Reading a nanobody interface with a FixH family protein

The target, a FixH family protein from Actinomycetota: MVVSEPDPAYDVELQDIPSTRVIAYRLAVTRNGEPVTGAQVCLSADMTGMSAMGVTDDAVEVDTGIYEVAVRFAMAGPWDGTVLVSEGGAEPIAVPLSFDVSR

The starting nanobody: EVQLVESGGGVVQPGGSLRLSCVASRIIVRRSIMAWYRQTPGNQRDWLATIFGESFLAYADSVKGRFTVSRDNAKNTVYLQMNSLRPEDTALYYCRDREDDYWGQGTLVTVSS

Here is the predicted structure of the unmutated complex.
């Protein structure tokens, strides 16, 4: 059972097609449909069922509400991730992502 | 199931320091959203700090600059370094995996002269 409820006002969209050959990925972060700027953002992801294969990176805001992480997904297949978003002073919000990584 | 054991609390004078420890079992702290909270009688638990990923660190304004969260992945342990302690920091301190419904017994910190 999930103890902390996600804040449903936040949304994160992965704007690049995940592949084993791409090392930079943009995350669009919105709250109630508006871009979230100036936040602290981190992605952590693991291949489904293989937690030892995980990647983690702190994002850099590269445009209004667009955060870039530098990660390399080592294997194609399903991955589960979490994006943590903090707008200062308040407890960070966890946003789940699931995606398929292509070769 | 998940077990989190807090320790390191005690009695300290104002301006003093303490380091709290949180030893985890059945989760991997490196891959978890780990956070510290505190509670005084009759009040809600207050969030203090979160550590996640490689270097994601976030702090409540009331403790920023005085408290530092860290972890030792080899020992599966999370720490809270508390400096410049004040009487209002007196509380029961808990660590938690944010996605877990478990609250341990905590570790008591008393700041008084």
């Amino acid at each position: 059972m999930v103890v902390s409820e996600p804040d449903p006002a936040y949304d994160v969209e992965l704007q690049d097609i995940p592949s084993t050959r791409v090392i930079a990925y943009r995350l669009a972060v919105t709250r109630n449909g508006e871009p979230v700027t100036g936040a602290q953002v981190c992605l952590s992801a693991d291949m489904t069922g293989m937690s030892a294969m995980g990647v983690t990176d702190d994002a850099v805001e590269v445009d209004t509400g667009i955060y870039e992480v530098a990660v390399r997904f080592a294997m194609a297949g399903p991955w589960d991730g979490t994006v943590l978003v903090s707008e200062g002073g308040a407890e960070p919000i966890a946003v789940p992502l699931s995606f398929d990584v292509s070769r | 199931e998940v077990q989190l054991v807090e320790s390191g609390g005690g009695v300290v004078q104002p301006g003093g320091s303490l380091r709290l420890s949180c030893v985890a079992s059945r989760i991997i702290v490196r891959r978890s959203i780990m956070a510290w909270y505190r509670q005084t009688p009759g009040n809600q638990r207050d969030w203090l700090a979160t550590i996640f990923g490689e270097s994601f660190l976030a702090y409540a304004d009331s403790v920023k600059g005085r408290f530092t969260v860290s972890r030792d992945n080899a020992k599966n342990t999370v720490y809270l370094q508390m400096n410049s302690l004040r009487p209002e920091d007196t509380a029961l301190y808990y660590c938690r995996d944010r996605e877990d419904d478990y609250w341990g017994q905590g570790t008591l910190v008393t700041v008084s002269s």

The site spans target strands carrying Q40, C42, S44, D58 and L84, and a loop carrying E91 and P92. The nanobody meets it with CDR2, parts of CDR1 and CDR3, and framework residues Y37 and W47. Numbering runs sequentially along each chain, without an antibody scheme. Every structure and binding effect here, however plausible, is computed rather than measured. Each round alters the template, meaning the best design so far.

1. Binder L57, in CDR2, hydrogen-bonds through its backbone to target Q40. Is the predicted effect of L57M on affinity enhancing, neutral or detrimental? Neutral, so the template stays. Methionine keeps the same bond, as we might expect of a main-chain contact.

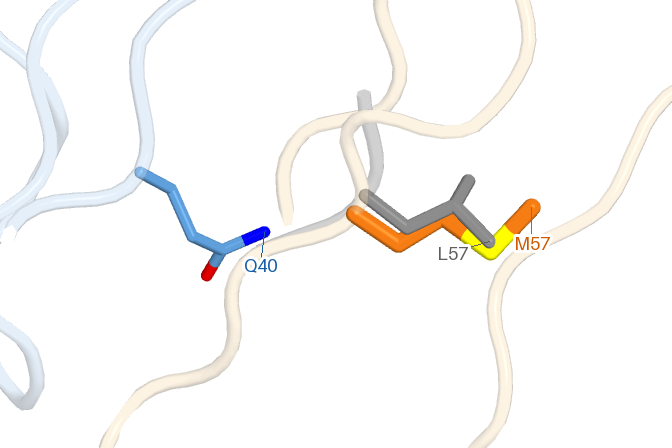
L57M beside target Q40, with the old side chain gray, the new one orange and target residues blue. The close-ups each come from a single predicted structure, whose polar contacts are dashed; the description keeps to bonds found in a majority of the models.

2. Binder S55, also in CDR2, hydrogen-bonds to target D58. The S55K variant and the template bind about equally: true or false? True, by prediction, and we keep serine. Lysine reaches D58 through its backbone, and its positive charge finds no salt bridge, which may explain why nothing is gained.

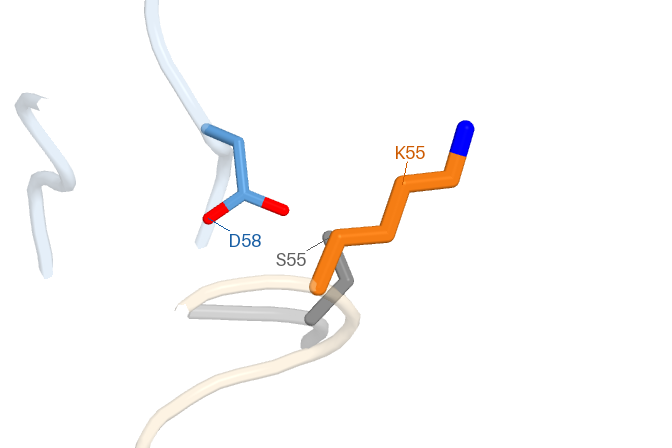
S55K with target D58.

3. In the binder's CDR3, D100 only grazes target V3. Would D100A be a gain or a loss for predicted binding? Neither, and the template stands. Alanine makes no lasting contact, suggesting that the aspartate contributes little.

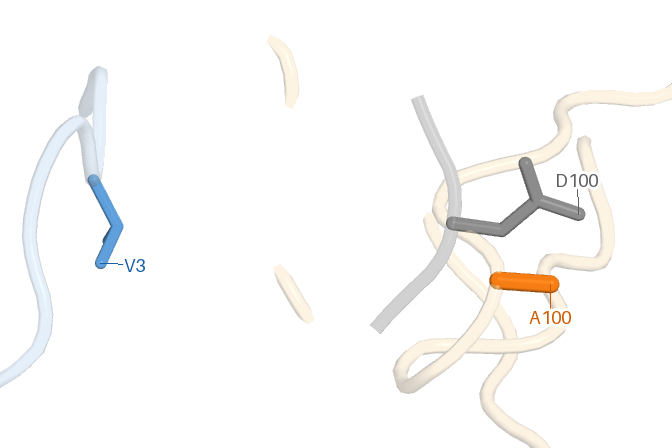
D100A near target V3.

4. In CDR2, binder E54 brushes target T56, while binder F56 lies against target Q40, V41, C42, L84, S86 and P92. Does E54S+F56N weaken or strengthen the modelled association? It weakens it, and both swaps are dropped. S54 and N56 each hydrogen-bond to target D58. Elsewhere, binder R31 and E99 gain hydrogen bonds, but R31 loses its salt bridge to target D46 and binder F52 leaves target S44. The new polar contacts probably cannot replace the ring's broad packing, although the swaps are not tested separately.

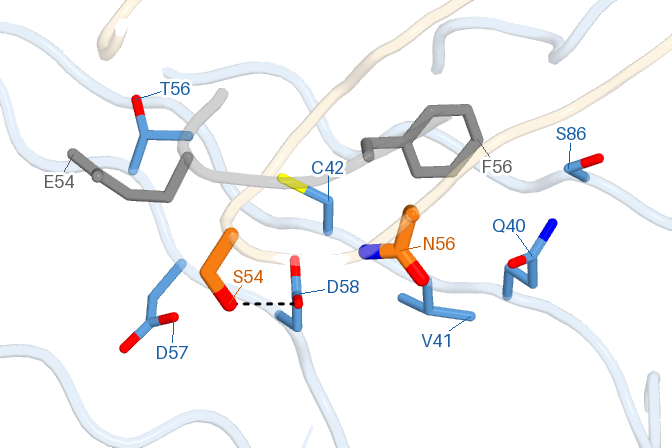
E54S+F56N among target Q40, V41, C42, T56 and D58.

5. Binder E99, in CDR3, lightly touches target M1, V2, V3 and T82. What is E99V likely to do to binding? Nothing, the prediction says, so glutamate stays. Valine only skims M1, V2 and V3, apparently too loosely for its hydrophobic surface to help.

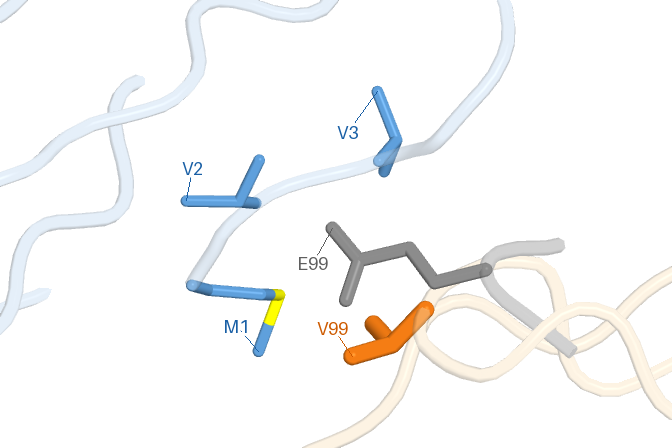
E99V near target M1, V2 and V3, with the old binder laid onto the new pose.

6. Binder A58, in CDR2, rests against target P92. Would A58Y make a stronger or a weaker candidate? Far weaker, by prediction, and it is discarded. The variant cannot be placed reliably on the target, so we have no new contacts to read. A plausible inference is that tyrosine is too bulky for the space beside P92.

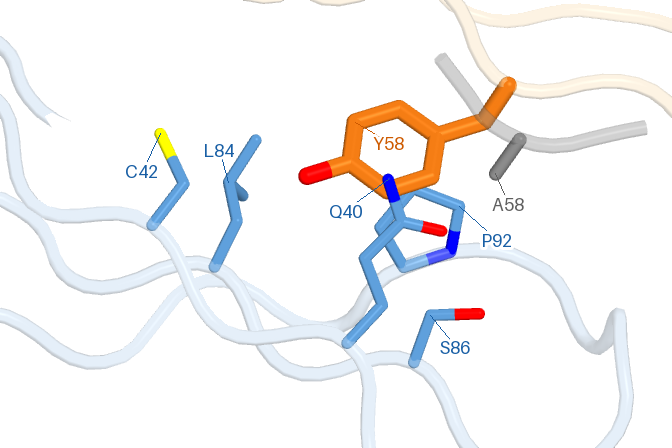
A58Y among target Q40, C42, L84, S86 and P92.

7. Return to binder S55 and its hydrogen bond to target D58. How should we classify the computed effect of S55P: enhancing, neutral or detrimental? Detrimental, so serine remains. Proline hardly reaches D58. It lacks a backbone NH and restricts the main chain, either of which could disturb this part of CDR2.

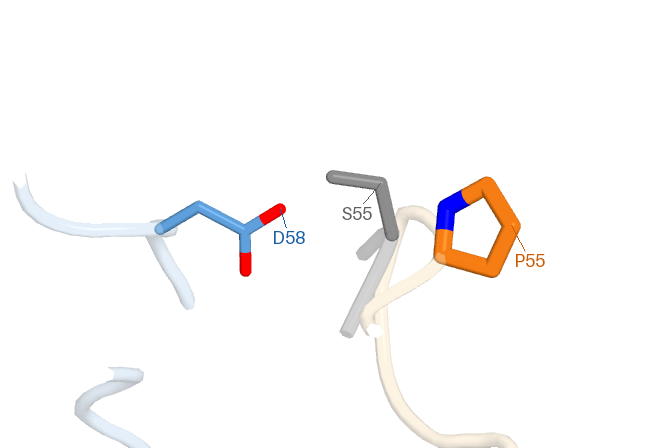
S55P with target D58.

8. Binder A58 contacts target P92, and binder E99 sits loosely by the target's N-terminus. Is it true that A58V+E99S binds about as well as the template? False: it is predicted to bind better, and becomes the new template. V58 now meets target Q40 and S86 as well as P92, while S99 just brushes M1 and V2. Binder W47 gains contact with target G89, and binder R96 forms a salt bridge with target E5. Meanwhile, binder R31 loses its bonds to target D46 and S51, and binder F56 leaves S86. Valine may fill space that alanine leaves empty, but neither swap alone can claim the credit.

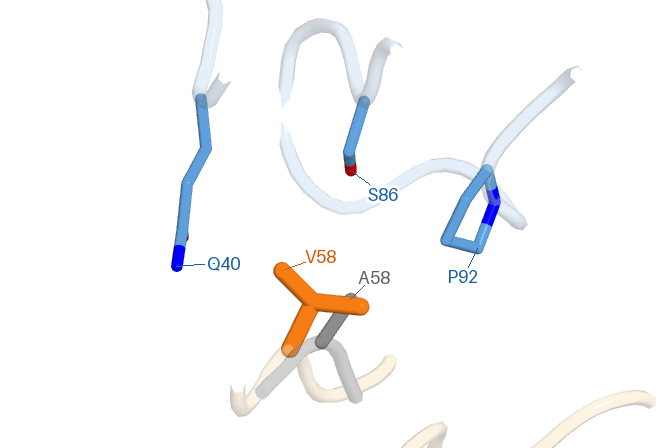
A58V with target Q40, S86 and P92.

9. Binder S55 still hydrogen-bonds to target D58. Is S55F a predicted gain or loss? Neither, and the template is unchanged. Phenylalanine gives up the bond and only grazes Q40 and D58. That bond therefore seems dispensable, which points to the backbone as the source of proline's trouble.

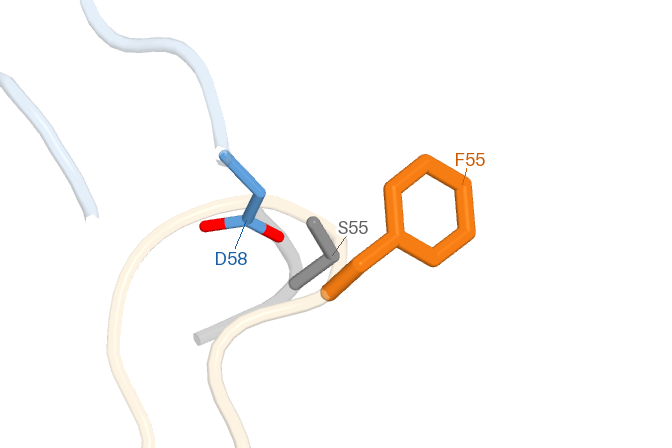
S55F with target D58.

10. In this template, binder R98 of CDR3 forms a salt bridge with target E5, and hydrogen-bonds to S4 and the backbone of P92. Does R98M strengthen or weaken the computed association? It weakens it, so arginine stays. Methionine makes only glancing contact with target V3, E91 and P92, and binder R96 also loses its bridge to E5. This acidic patch seems to favor a positive, hydrogen-bonding side chain.

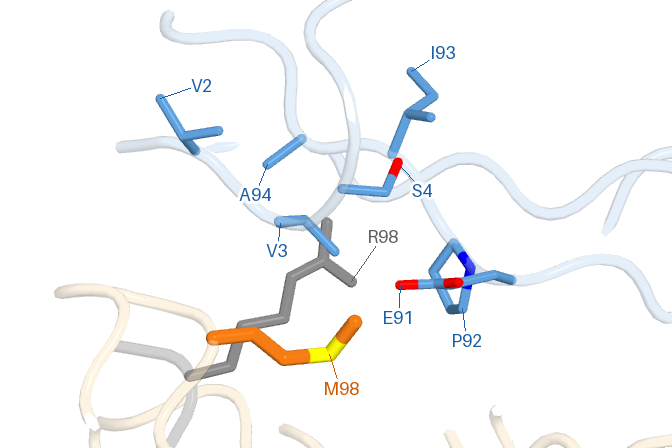
R98M among target V3, S4, E91 and P92.

11. Binder F52, in CDR2, nestles against target M1, C42, S44, T56 and L84. What should we expect F52Y to do to binding? The prediction is a sharp decline, and the swap is rejected. No dependable bound arrangement emerges. Tyrosine adds only a hydroxyl, so perhaps the ring's tip has no room for it, or no polar partner in the right place.

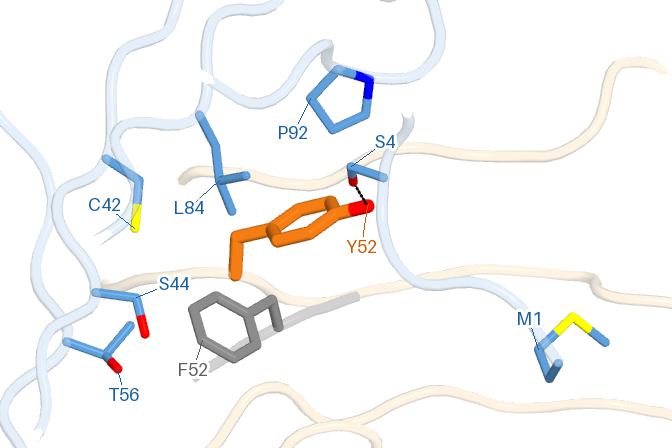
F52Y among target M1, C42, S44, T56 and L84.

12. Binder V58 sits against target Q40, S86 and P92, and binder D101, in CDR3, brushes target S4. Is V58N+D101Y a stronger or a weaker candidate? Much weaker in the model, so neither swap is kept. N58 hydrogen-bonds to Q40 and S86 and still meets P92, while Y101 leans on target V2. However, binder R96 loses its bridge to E5, and binder R98 its bond to P92. The cost could come from a polar group replacing valine, from a disturbed CDR3, or from both.

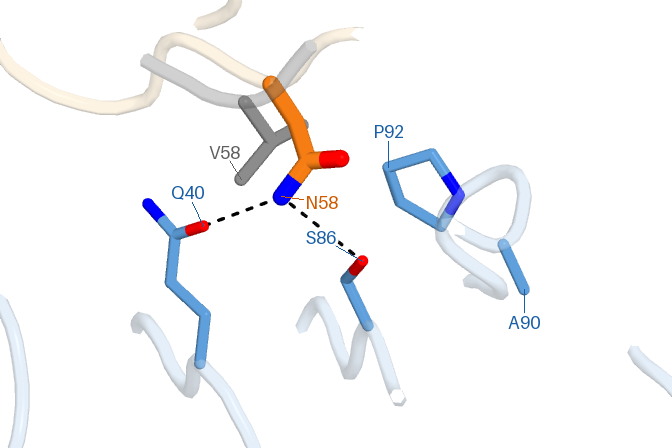
V58N with target Q40, S86, A90 and P92.

13. Binder F56 now covers target Q40, C42, L84 and P92. Is F56Y predicted to be enhancing, neutral or detrimental? Enhancing, and this variant becomes the template. Tyrosine keeps those contacts, adds target V41 and D58, and hydrogen-bonds to the backbone of Q40. The same chemical change as at position 52 probably pays here because the hydroxyl finds a partner while the ring keeps its packing.

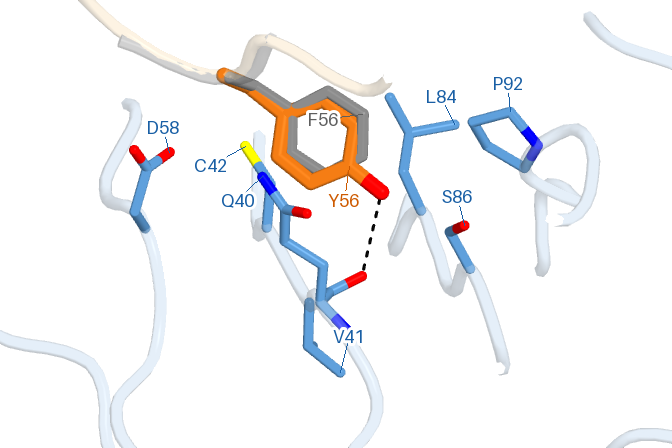
F56Y among target Q40, V41, C42, D58, L84 and P92.

14. Binder T50, in CDR2, lies against target P92. True or false: T50E and the template bind about equally? False; predicted binding is far worse, and threonine stays. The model finds no trustworthy placement for the variant. A longer, charged side chain is probably hard to bury against proline, particularly with target E91 next door.

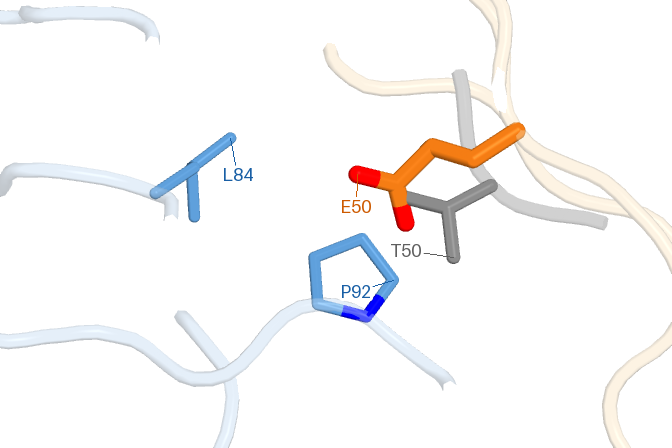
T50E with target L84 and P92.

15. Binder S55 hydrogen-bonds to target D58, while binder R98 now bridges to target E91 and bonds to the backbone of P92. Would S55E+R98Y be a gain or a loss? A predicted loss, so the template holds. E55 puts negative charge near D58, and Y98 offers E91 only a hydrogen bond. Binder V58 gains contact with target G89, but binder R96 loses its bridge to E5. Both swaps make the binder more negative against acidic surroundings, and either could be responsible.

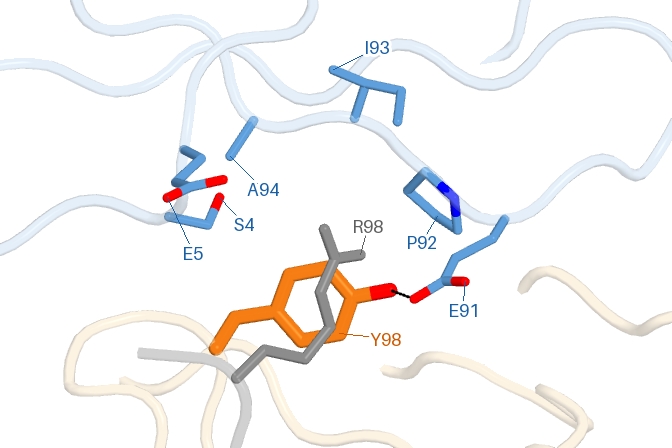
R98Y among target S4, E5, E91 and P92.

16. Binder I33, in CDR1, contacts target V2 and L84. Does I33L weaken or strengthen the predicted association? It strengthens it, and is carried into the template. Leucine keeps L84 and trades V2 for M1, while binder Y56 gains a backbone hydrogen bond to target D58. The two side chains are isomers, so the likely explanation is a better fit of shape.

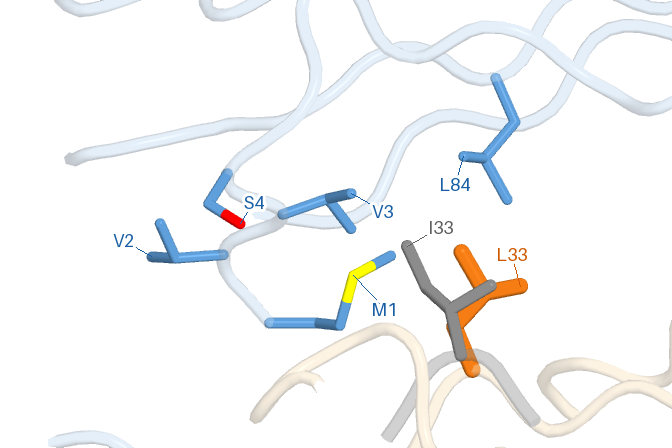
I33L with target M1, V2 and L84.

17. Binder L57 still holds target Q40 through its backbone. What is L57R likely to do to binding? Next to nothing, by prediction, and leucine remains. Arginine preserves the bond and adds no contact. As with methionine, the main chain appears to do the work.

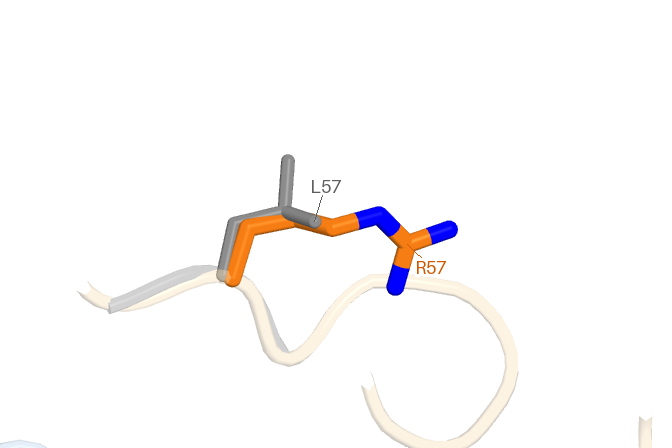
Close-up of L57R, with no target residue near enough to draw.

18. Binder I28, in CDR1, has no persistent contact with the target. Would I28D give a stronger or a weaker candidate? Neither; the two are computed to be equivalent, and the template stays. Aspartate finds no partner either, so this position seems to lie outside the interface.

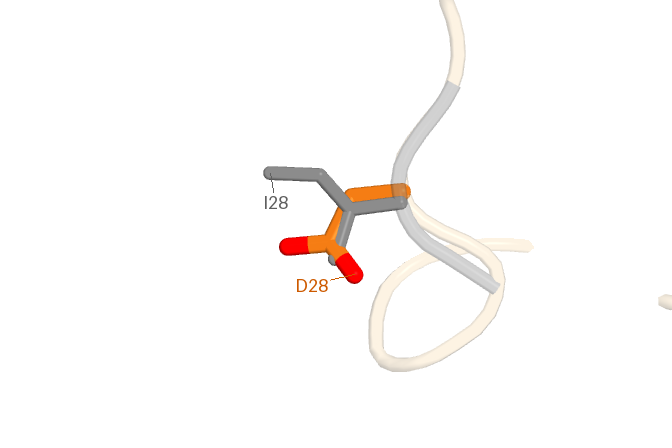
Close-up of I28D, with no target residue close enough to show.

The best design carries I33L+F56Y+A58V+E99S. It is predicted to bind far better than the start, and its interface is modelled with confidence.

Its sequence: EVQLVESGGGVVQPGGSLRLSCVASRIIVRRSLMAWYRQTPGNQRDWLATIFGESYLVYADSVKGRFTVSRDNAKNTVYLQMNSLRPEDTALYYCRDRSDDYWGQGTLVTVSS

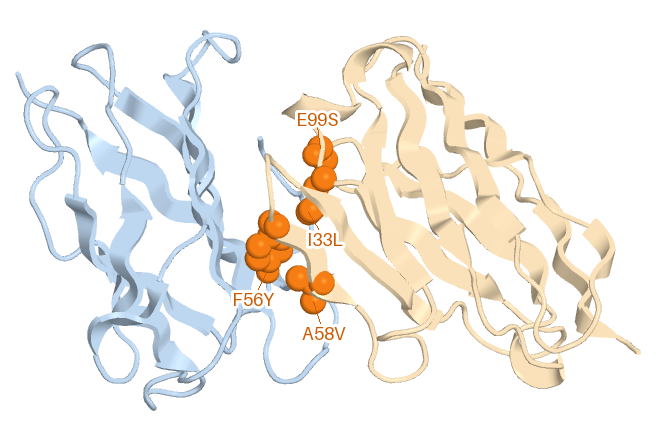
The whole final complex, with the target pale blue, the binder pale orange and the side chains that differ from the start as orange spheres.

So what does this target want? The predictions favor close, largely nonpolar packing over target C42, L84 and P92. On the binder, that means leucine at 33, phenylalanine at 52, tyrosine at 56 and compact, uncharged side chains at 50 and 58, with valine at 58 supported only alongside E99S. Framework Y37 and W47 cover the loop around target E91, though neither is varied here.

Around that core, the predictions favor positive charge: binder R98 pairs with target E91, and binder R96, also never varied, with target E5. Binder positions 28, 55, 57, 99 and 100 tolerate at least some change.

The predictions argue against tyrosine at binder 52 or 58, glutamate at 50, proline at 55 and losing the arginine at 98. Less certainly, since the evidence comes from paired swaps, they also discourage placing an acid beside target D58, or trading the packing at binder 56 and 58 for small polar side chains.